Researcher: The target is the conjugal transfer protein TrbH from Luteibacter yeojuensis.

Target sequence: MSVRWLALATTLGVAACSPVKQPARSVADGDPLRTAVVTDIVETMIAMYAPGVTPLAPARAMGGPFETALLGALRGRGYDVLITPGRGAAFDCHVDVLEGPVYRVVVSVGDSRLSRLWVVKGGEAYAGGAWAYRE

Starting minibinder: MKFTIDINKEELKKLMELMGFDDSEEDELLKVLKLAVKHYIEETGKKEPSKVTFSDLKGNEQSVKFHVEEN

The two are predicted to dock like this:
Amino acid sequence: MSVRWLALATTLGVAACSPVKQPARSVADGDPLRTAVVTDIVETMIAMYAPGVTPLAPARAMGGPFETALLGALRGRGYDVLITPGRGAAFDCHVDVLEGPVYRVVVSVGDSRLSRLWVVKGGEAYAGGAWAYRE
Amino acid sequence: MKFTIDINKEELKKLMELMGFDDSEEDELLKVLKLAVKHYIEETGKKEPSKVTFSDLKGNEQSVKFHVEEN
């Protein structure tokens, strides 16, 4: 028995929800989401960008607890993360709140964009879909 | 753009159990599913056949299929 009743509810509610406000830094600074997201980003980047040949140039000041953990993890896996803007792939990461427990992680490397949803429920983090890649 | 989420009651129950939603939170989970499918379609441009997979940190997964309406 197909659950077409779910389809009716979801298709009628397809209003686009843009990121409106970002408490994401404080949530991303929380240990369960921060650790999960940092680990996920690093593993995904290793699969797509060889550490030894892809120096990373932060596109903005990245000094918050989430950013510090992420850059440290990338360096620990062999990335040359430049201290100042330089001749690396431009690198940026944002964690946006979308609606309630849903967060969007966006990673930019050069001209490429990677994004993934994360859901926080009951103090636990869940990845919501594969990483979406776009050039 | 319109899409249909194809999930049966057993799959929905498994997803609720995976992500810690109780029976009173079914509508909240449906909103999460809608956002995840919309995000996938918008970010990848892919339409068919497609699924969104939710996973916990222990590696347990549950997938949800969807279909993009052509009209």

Modeller: All structures and binding effects here are computed estimates, with no experimental test behind them.

Researcher: The first mutant combines Glu25→Asp and His39→Glu. Binder Glu25 forms a salt bridge with target Lys121, while His39 hydrogen-bonds to target Ser115 and lies against Arg104, Arg116 and Leu117. Would the pair tighten or loosen the grip?

Modeller: Loosen it greatly, by prediction. No reliable bound arrangement emerges, so neither mutation can be singled out. The starting sequence remains the working design.

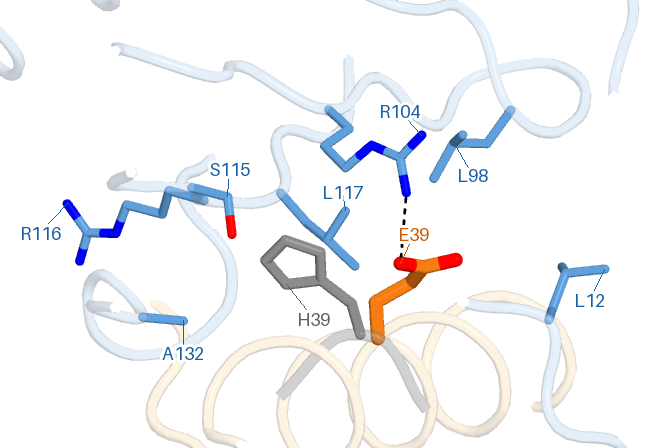
His39→Glu, with the old side chain gray, the new one orange and target residues blue, including Arg104, Ser115, Arg116 and Leu117. Only one of the repeated predictions is pictured each time, with dashes for its possible hydrogen bonds; the text goes by what most predictions agree on, which may be fewer bonds.

Researcher: Binder Tyr40, in helix 2, has no lasting contact, and loop residue Leu57 touches target Ala36 and Trp118. After Tyr40→Trp and Leu57→Pro, does it bind more or less avidly?

Modeller: More avidly, the predictions suggest, and both mutations enter the working design. Trp40 meets target Ala130 and Ala132, Pro57 meets target Glu124 and Tyr126, and binder Val32 gains target Val119. The larger ring may cover the small alanines well, though either mutation could be responsible.

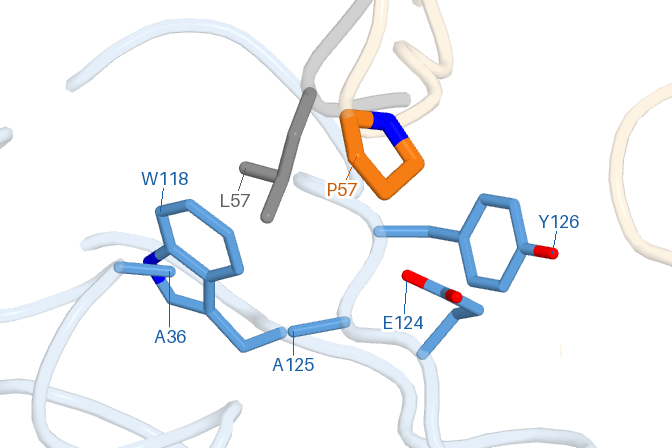
Leu57→Pro with target Ala36, Trp118, Glu124, Ala125 and Tyr126.

Researcher: Does Glu25→Pro, at the loop position that pairs with target Lys121, reduce affinity?

Modeller: Yes, predicted affinity falls sharply. Pro25 makes no stable contact. Binder Ser24 picks up a hydrogen bond to Lys121 and Phe21 reaches target Val119, but these apparently cannot replace the salt bridge. Proline may also constrain the loop.

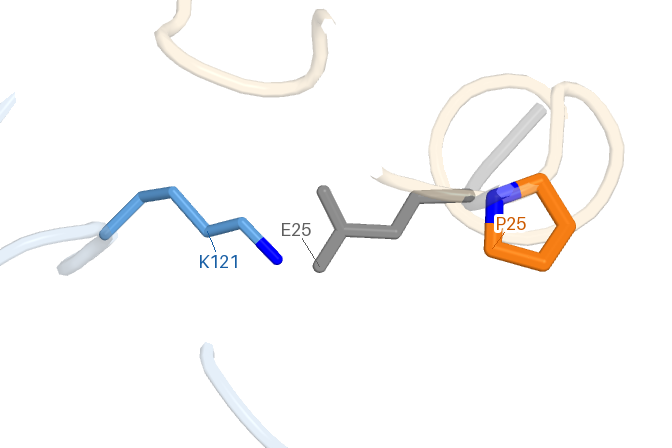
Glu25→Pro with target Lys121.

Researcher: Binder Glu10 has no regular partner on the target, and Asp56 rests against target Tyr126. How do Glu10→Lys and Asp56→Lys look for binding?

Modeller: Very poor; modelled binding deteriorates badly, and the binder cannot be placed with confidence. Two added lysines might be unwelcome near a site bearing several basic residues, but their effects cannot be separated.

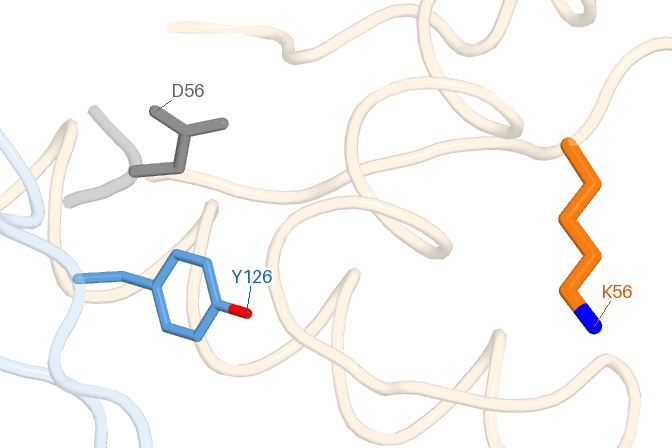
Asp56→Lys with target Tyr126, the mutant overlaid on the earlier design's pose.

Researcher: Would Asp56→Phe alone, at that same contact with target Tyr126, tighten or loosen the grip?

Modeller: It is expected to loosen it a great deal. Phe56 still touches Tyr126, but binder Thr53 loses its backbone hydrogen bond to target Gly129, while Trp40 and Pro57 let go of target Ala130 and Glu124. The bulky ring may displace the binder's strand 2.

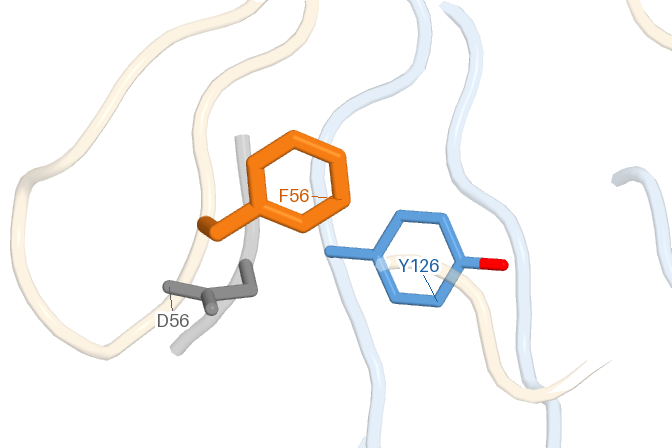
Asp56→Phe with target Tyr126, the old binder overlaid on the new pose.

Researcher: In that strand, Thr53 bonds backbone to backbone with target Gly129. After Thr53→Gln, is binding more or less avid?

Modeller: Less avid in the model. The backbone bond survives, but binder Val32 loses target Val119 and His39 loses target Arg104. Threonine's beta-branched side chain favors strands, so it may help hold the local shape.

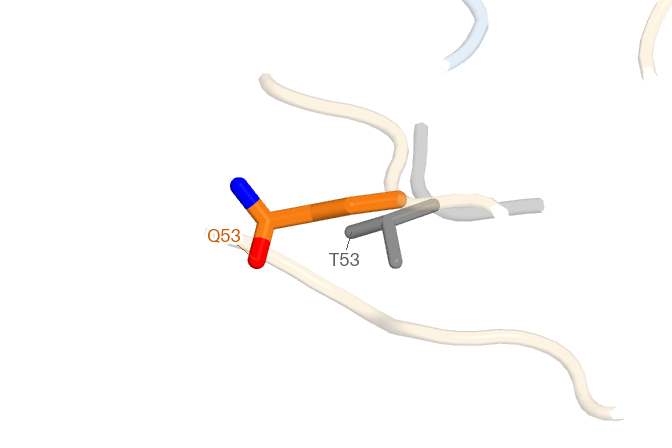
Thr53→Gln, with no target residue near enough to draw.

Researcher: Binder Val32, in helix 2, nestles against target Val102 and Val119. Does Val32→Thr reduce affinity?

Modeller: Yes, computed affinity drops steeply. Thr32 keeps only Val102. The two side chains are almost the same size, so the likely cost is putting a hydroxyl where a methyl met a hydrophobic surface.

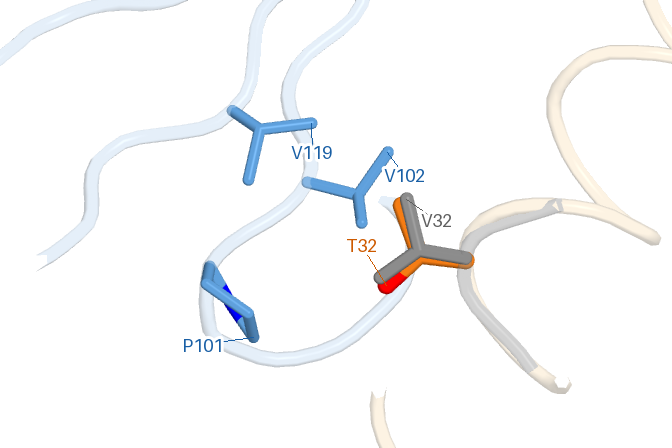
Val32→Thr with target Pro101, Val102 and Val119.

Researcher: One helical turn along, the binder's Ala36 just grazes target Leu117 and Gly128. How does Ala36→Val look?

Modeller: Promising: predicted binding improves, and Val36 joins the working design. It now sits firmly against both residues, although binder His39 loses target Arg104. The added methyl groups probably fill space that alanine leaves empty.

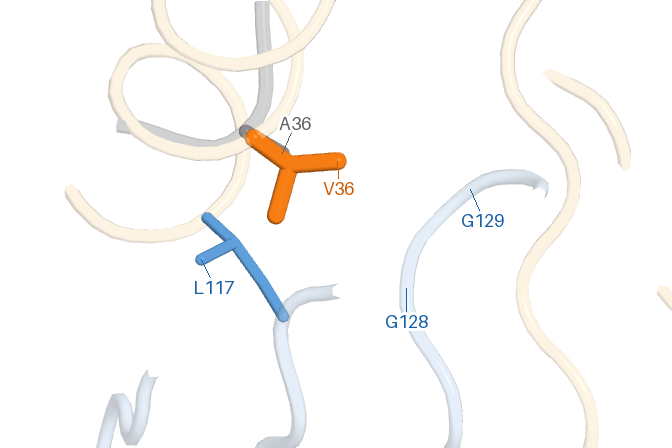
Binder Ala36→Val with target Leu117, Gly128 and Gly129.

Researcher: Binder Met19, in helix 1, contacts target Val119 and Tyr126, and Glu28, in helix 2, brushes target Pro101. Would Met19→Phe with Glu28→Leu tighten or loosen the grip?

Modeller: Loosen it severely, as modelled. Phe19 keeps both partners and Leu28 settles onto Pro101, but binder Val32 and Leu35 lose target Val119 and Glu99, and Ser55 loses its backbone bond to target Ala127. One or both replacements may push neighbouring contacts apart.

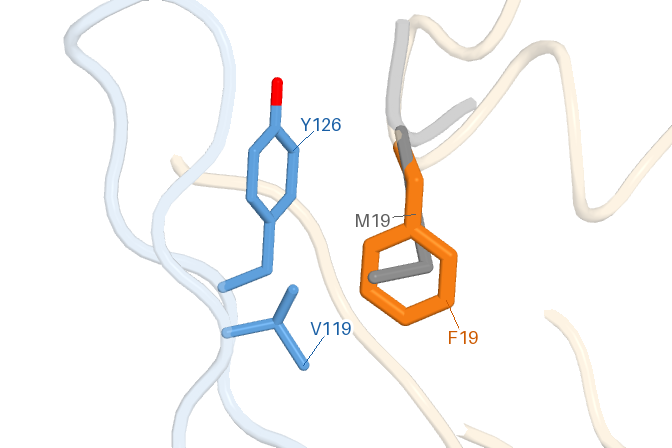
Met19→Phe with target Val119 and Tyr126.

Researcher: Binder His67, in strand 4, makes no consistent target contact. After His67→Thr, does it bind more or less avidly?

Modeller: Apparently neither; predicted binding looks unchanged, so the working design keeps His67. The binder shifts: Val36, His39 and Glu43 gain target Val102, Leu98 and Arg104 respectively, while Val32 loses target Val102 and His39 loses target Ser115. These exchanges may cancel out.

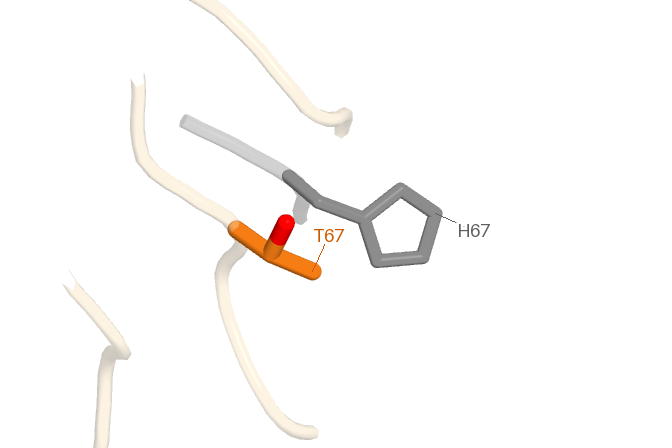
His67→Thr, with no target residue within drawing range.

Researcher: Binder Trp40 covers target Ala130 and Ala132, and Phe54 lies on target Gly128. Do Trp40→Tyr and Phe54→Tyr together reduce affinity?

Modeller: Yes, the predicted loss is large. Tyr40 retains only Ala130, while Tyr54 stays on Gly128. Reduced coverage at position 40 or a poorly accommodated hydroxyl at 54 could contribute; this mutant cannot distinguish them.

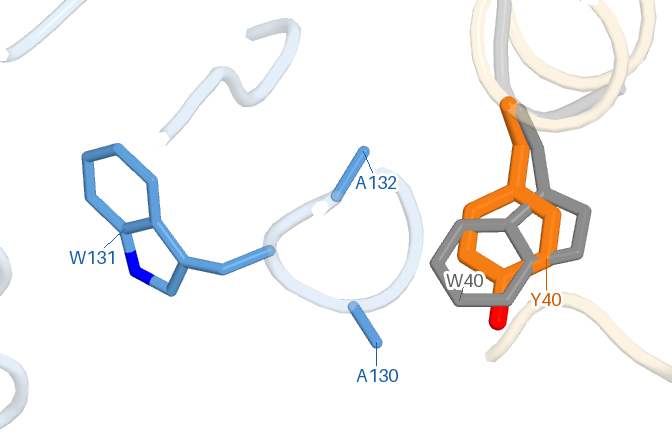
Trp40→Tyr with target Ala130, Trp131 and Ala132.

Researcher: How does Thr53→Tyr look, back at the backbone link to target Gly129?

Modeller: Poor; computed binding deteriorates. The hydrogen bond persists, so the contacts offer no explanation. As with glutamine, losing the compact, branched side chain may matter.

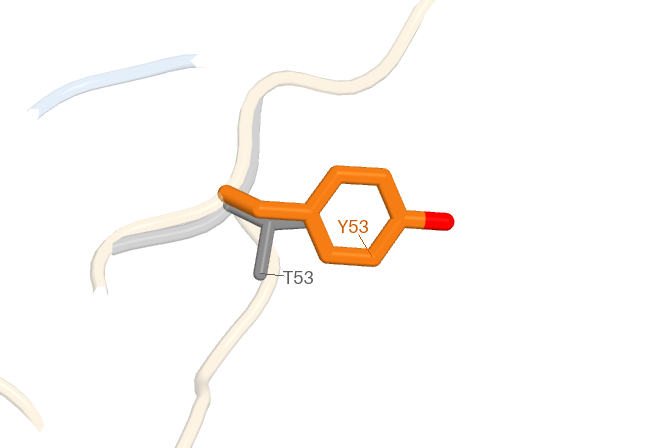
Thr53→Tyr, the old binder overlaid on the new pose, with no target residue close enough to show.

Researcher: In the working design, Leu18 of helix 1 only skims target Tyr126. Would Leu18→Phe tighten or loosen the grip?

Modeller: Tighten it, according to the prediction, and Phe18 is carried forward. It presses against Tyr126 and makes a backbone hydrogen bond to it. Contact between the aromatic rings plausibly outweighs the losses: binder Glu43's hydrogen bond to target Ser115, and Pro57's contacts with target Glu124 and Tyr126.

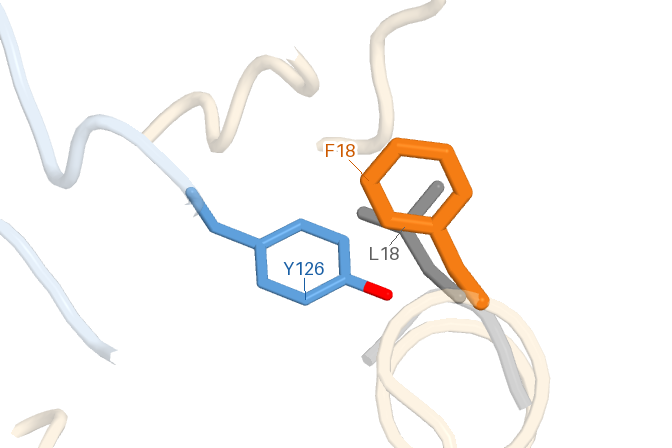
Leu18→Phe with target Tyr126.

Researcher: On helix 2, Leu35 touches target Glu99 and Val102, while Glu43 forms a salt bridge with target Arg113 and touches Ala132. After Leu35→Ile and Glu43→Arg, is binding more or less avid?

Modeller: Less avid, it seems from the model. Ile35 keeps the same partners and Arg43 still reaches Ala132, but its positive charge now sits beside Arg113. That repulsion is a plausible cause, though isoleucine may share the blame.

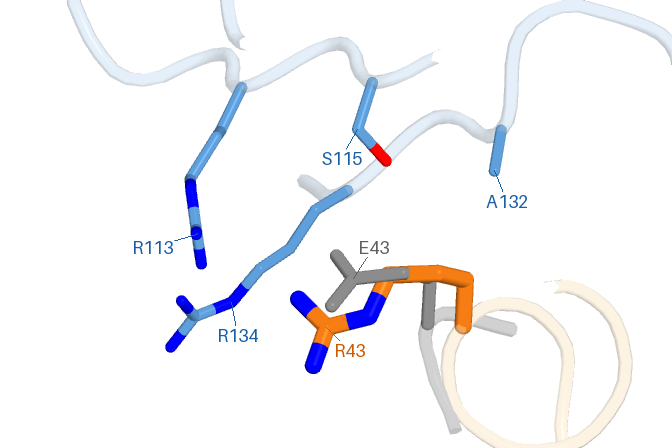
Glu43→Arg with target Arg113, Ser115, Ala132 and Arg134.

Researcher: The binder's loop residue Phe21 leans on target Lys121, and Trp40 on target Ala132. Do Phe21→His and Trp40→Ile reduce affinity?

Modeller: No, predicted affinity stays about level, and neither is adopted. His21 keeps Lys121, Ile40 has no persistent contact, and Phe18 loses its hydrogen bond to target Tyr126. New contacts from binder Glu43 and Pro57 to target Arg134 and Ala125 may compensate.

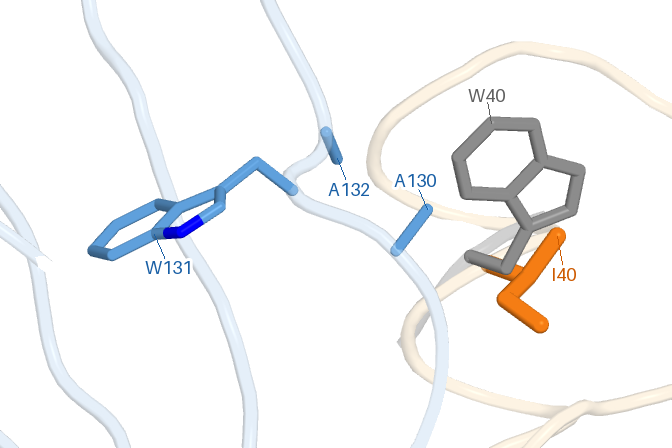
Trp40→Ile with target Ala130, Trp131 and Ala132.

Researcher: How does Phe21→Asp look, at that same contact with target Lys121?

Modeller: Poor; binding is expected to weaken. Asp21 forms a salt bridge with Lys121, but binder Glu25 loses its own, so the acids may be competing. Binder Met19 and Leu29 gain Lys121 and Leu35 gains target Leu98, yet Met19 leaves target Val119 and Phe18's hydrogen bond disappears.

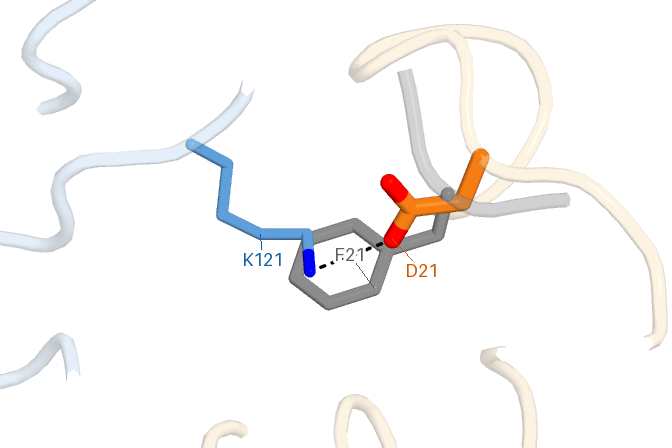
Phe21→Asp with target Lys121.

Researcher: Binder Val36 sits against target Leu117 and Gly128. Would Val36→Phe tighten or loosen the grip?

Modeller: Likely neither, by prediction, so valine stays. Phe36 keeps both partners and adds target Val119, and Pro57 regains target Glu124. However, binder Val32 loses Val119 and His39 loses target Arg116, so the ring seems mainly to redistribute contacts.

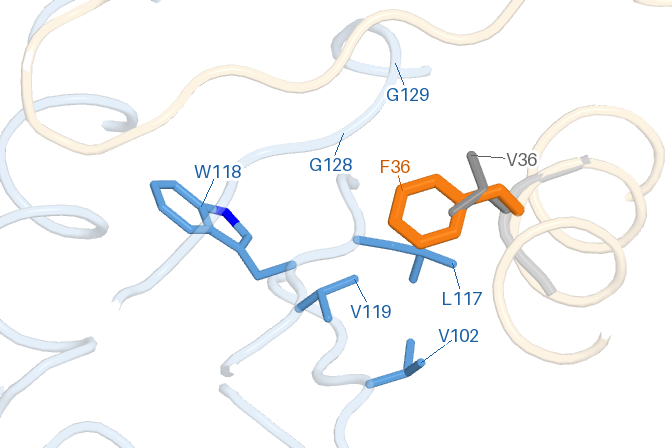
Val36→Phe with target residues including Val102, Leu117, Val119 and Gly128.

Researcher: After Phe21→Arg, replacing the ring that rests on target Lys121, is binding more or less avid?

Modeller: Apparently neither; modelled binding is much the same, and Phe21 is retained. Arg21 still lies along Lys121, binder Pro57 gains target Ala125, and Phe18 loses its hydrogen bond. Arginine's long chain may provide contact while keeping the charges apart.

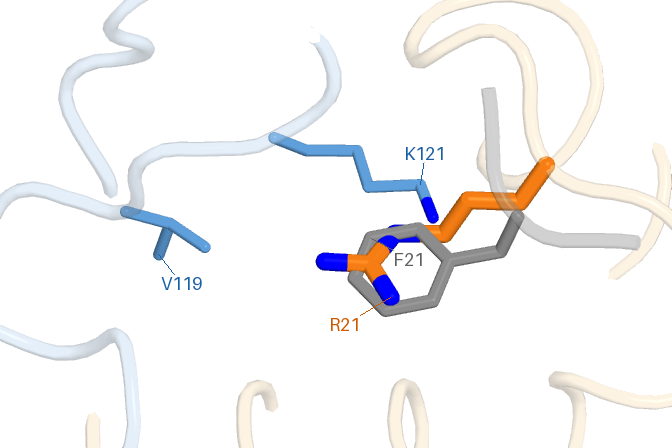
Phe21→Arg with target Val119 and Lys121.

Researcher: Which design comes out best overall?

Modeller: The one carrying Leu18→Phe, Ala36→Val, Tyr40→Trp and Leu57→Pro. It is predicted to bind far better than the start, with a confidently modelled interface.

Final sequence: MKFTIDINKEELKKLMEFMGFDDSEEDELLKVLKLVVKHWIEETGKKEPSKVTFSDPKGNEQSVKFHVEEN

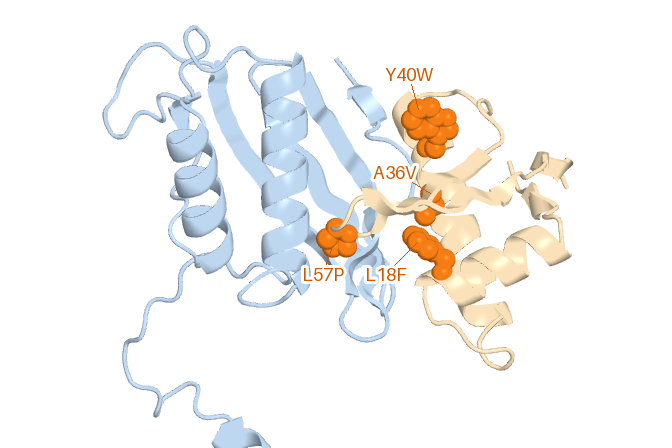
The final complex, with the target pale blue, the binder pale orange and side chains that differ from the start as orange spheres.

Researcher: What does this target want from a binder?

Modeller: The predictions favor hydrophobic cover over target Val102, Leu117, Val119 and Tyr126. On the binder, that means nonpolar Val32, something larger than alanine at 36, where valine suffices, and an aromatic ring at 18 beside Met19. They also favor backbone pairing from binder Thr53 and Ser55 to target Gly129 and Ala127, with threonine preferred at 53 and aspartate at 56.

Around that patch, the favored design pairs acidic Glu25 and Glu43 with target Lys121 and Arg113, and His39 with target Ser115. Binder position 21 accepts phenylalanine or arginine, and Trp40 appears replaceable in at least one combination.

The predictions argue against a polar group at 32, proline at 25, an extra acid at 21, a bulky ring at 56 and, less certainly, a positive charge facing target Arg113. A new contact seems to help only when it is worth more than those it displaces.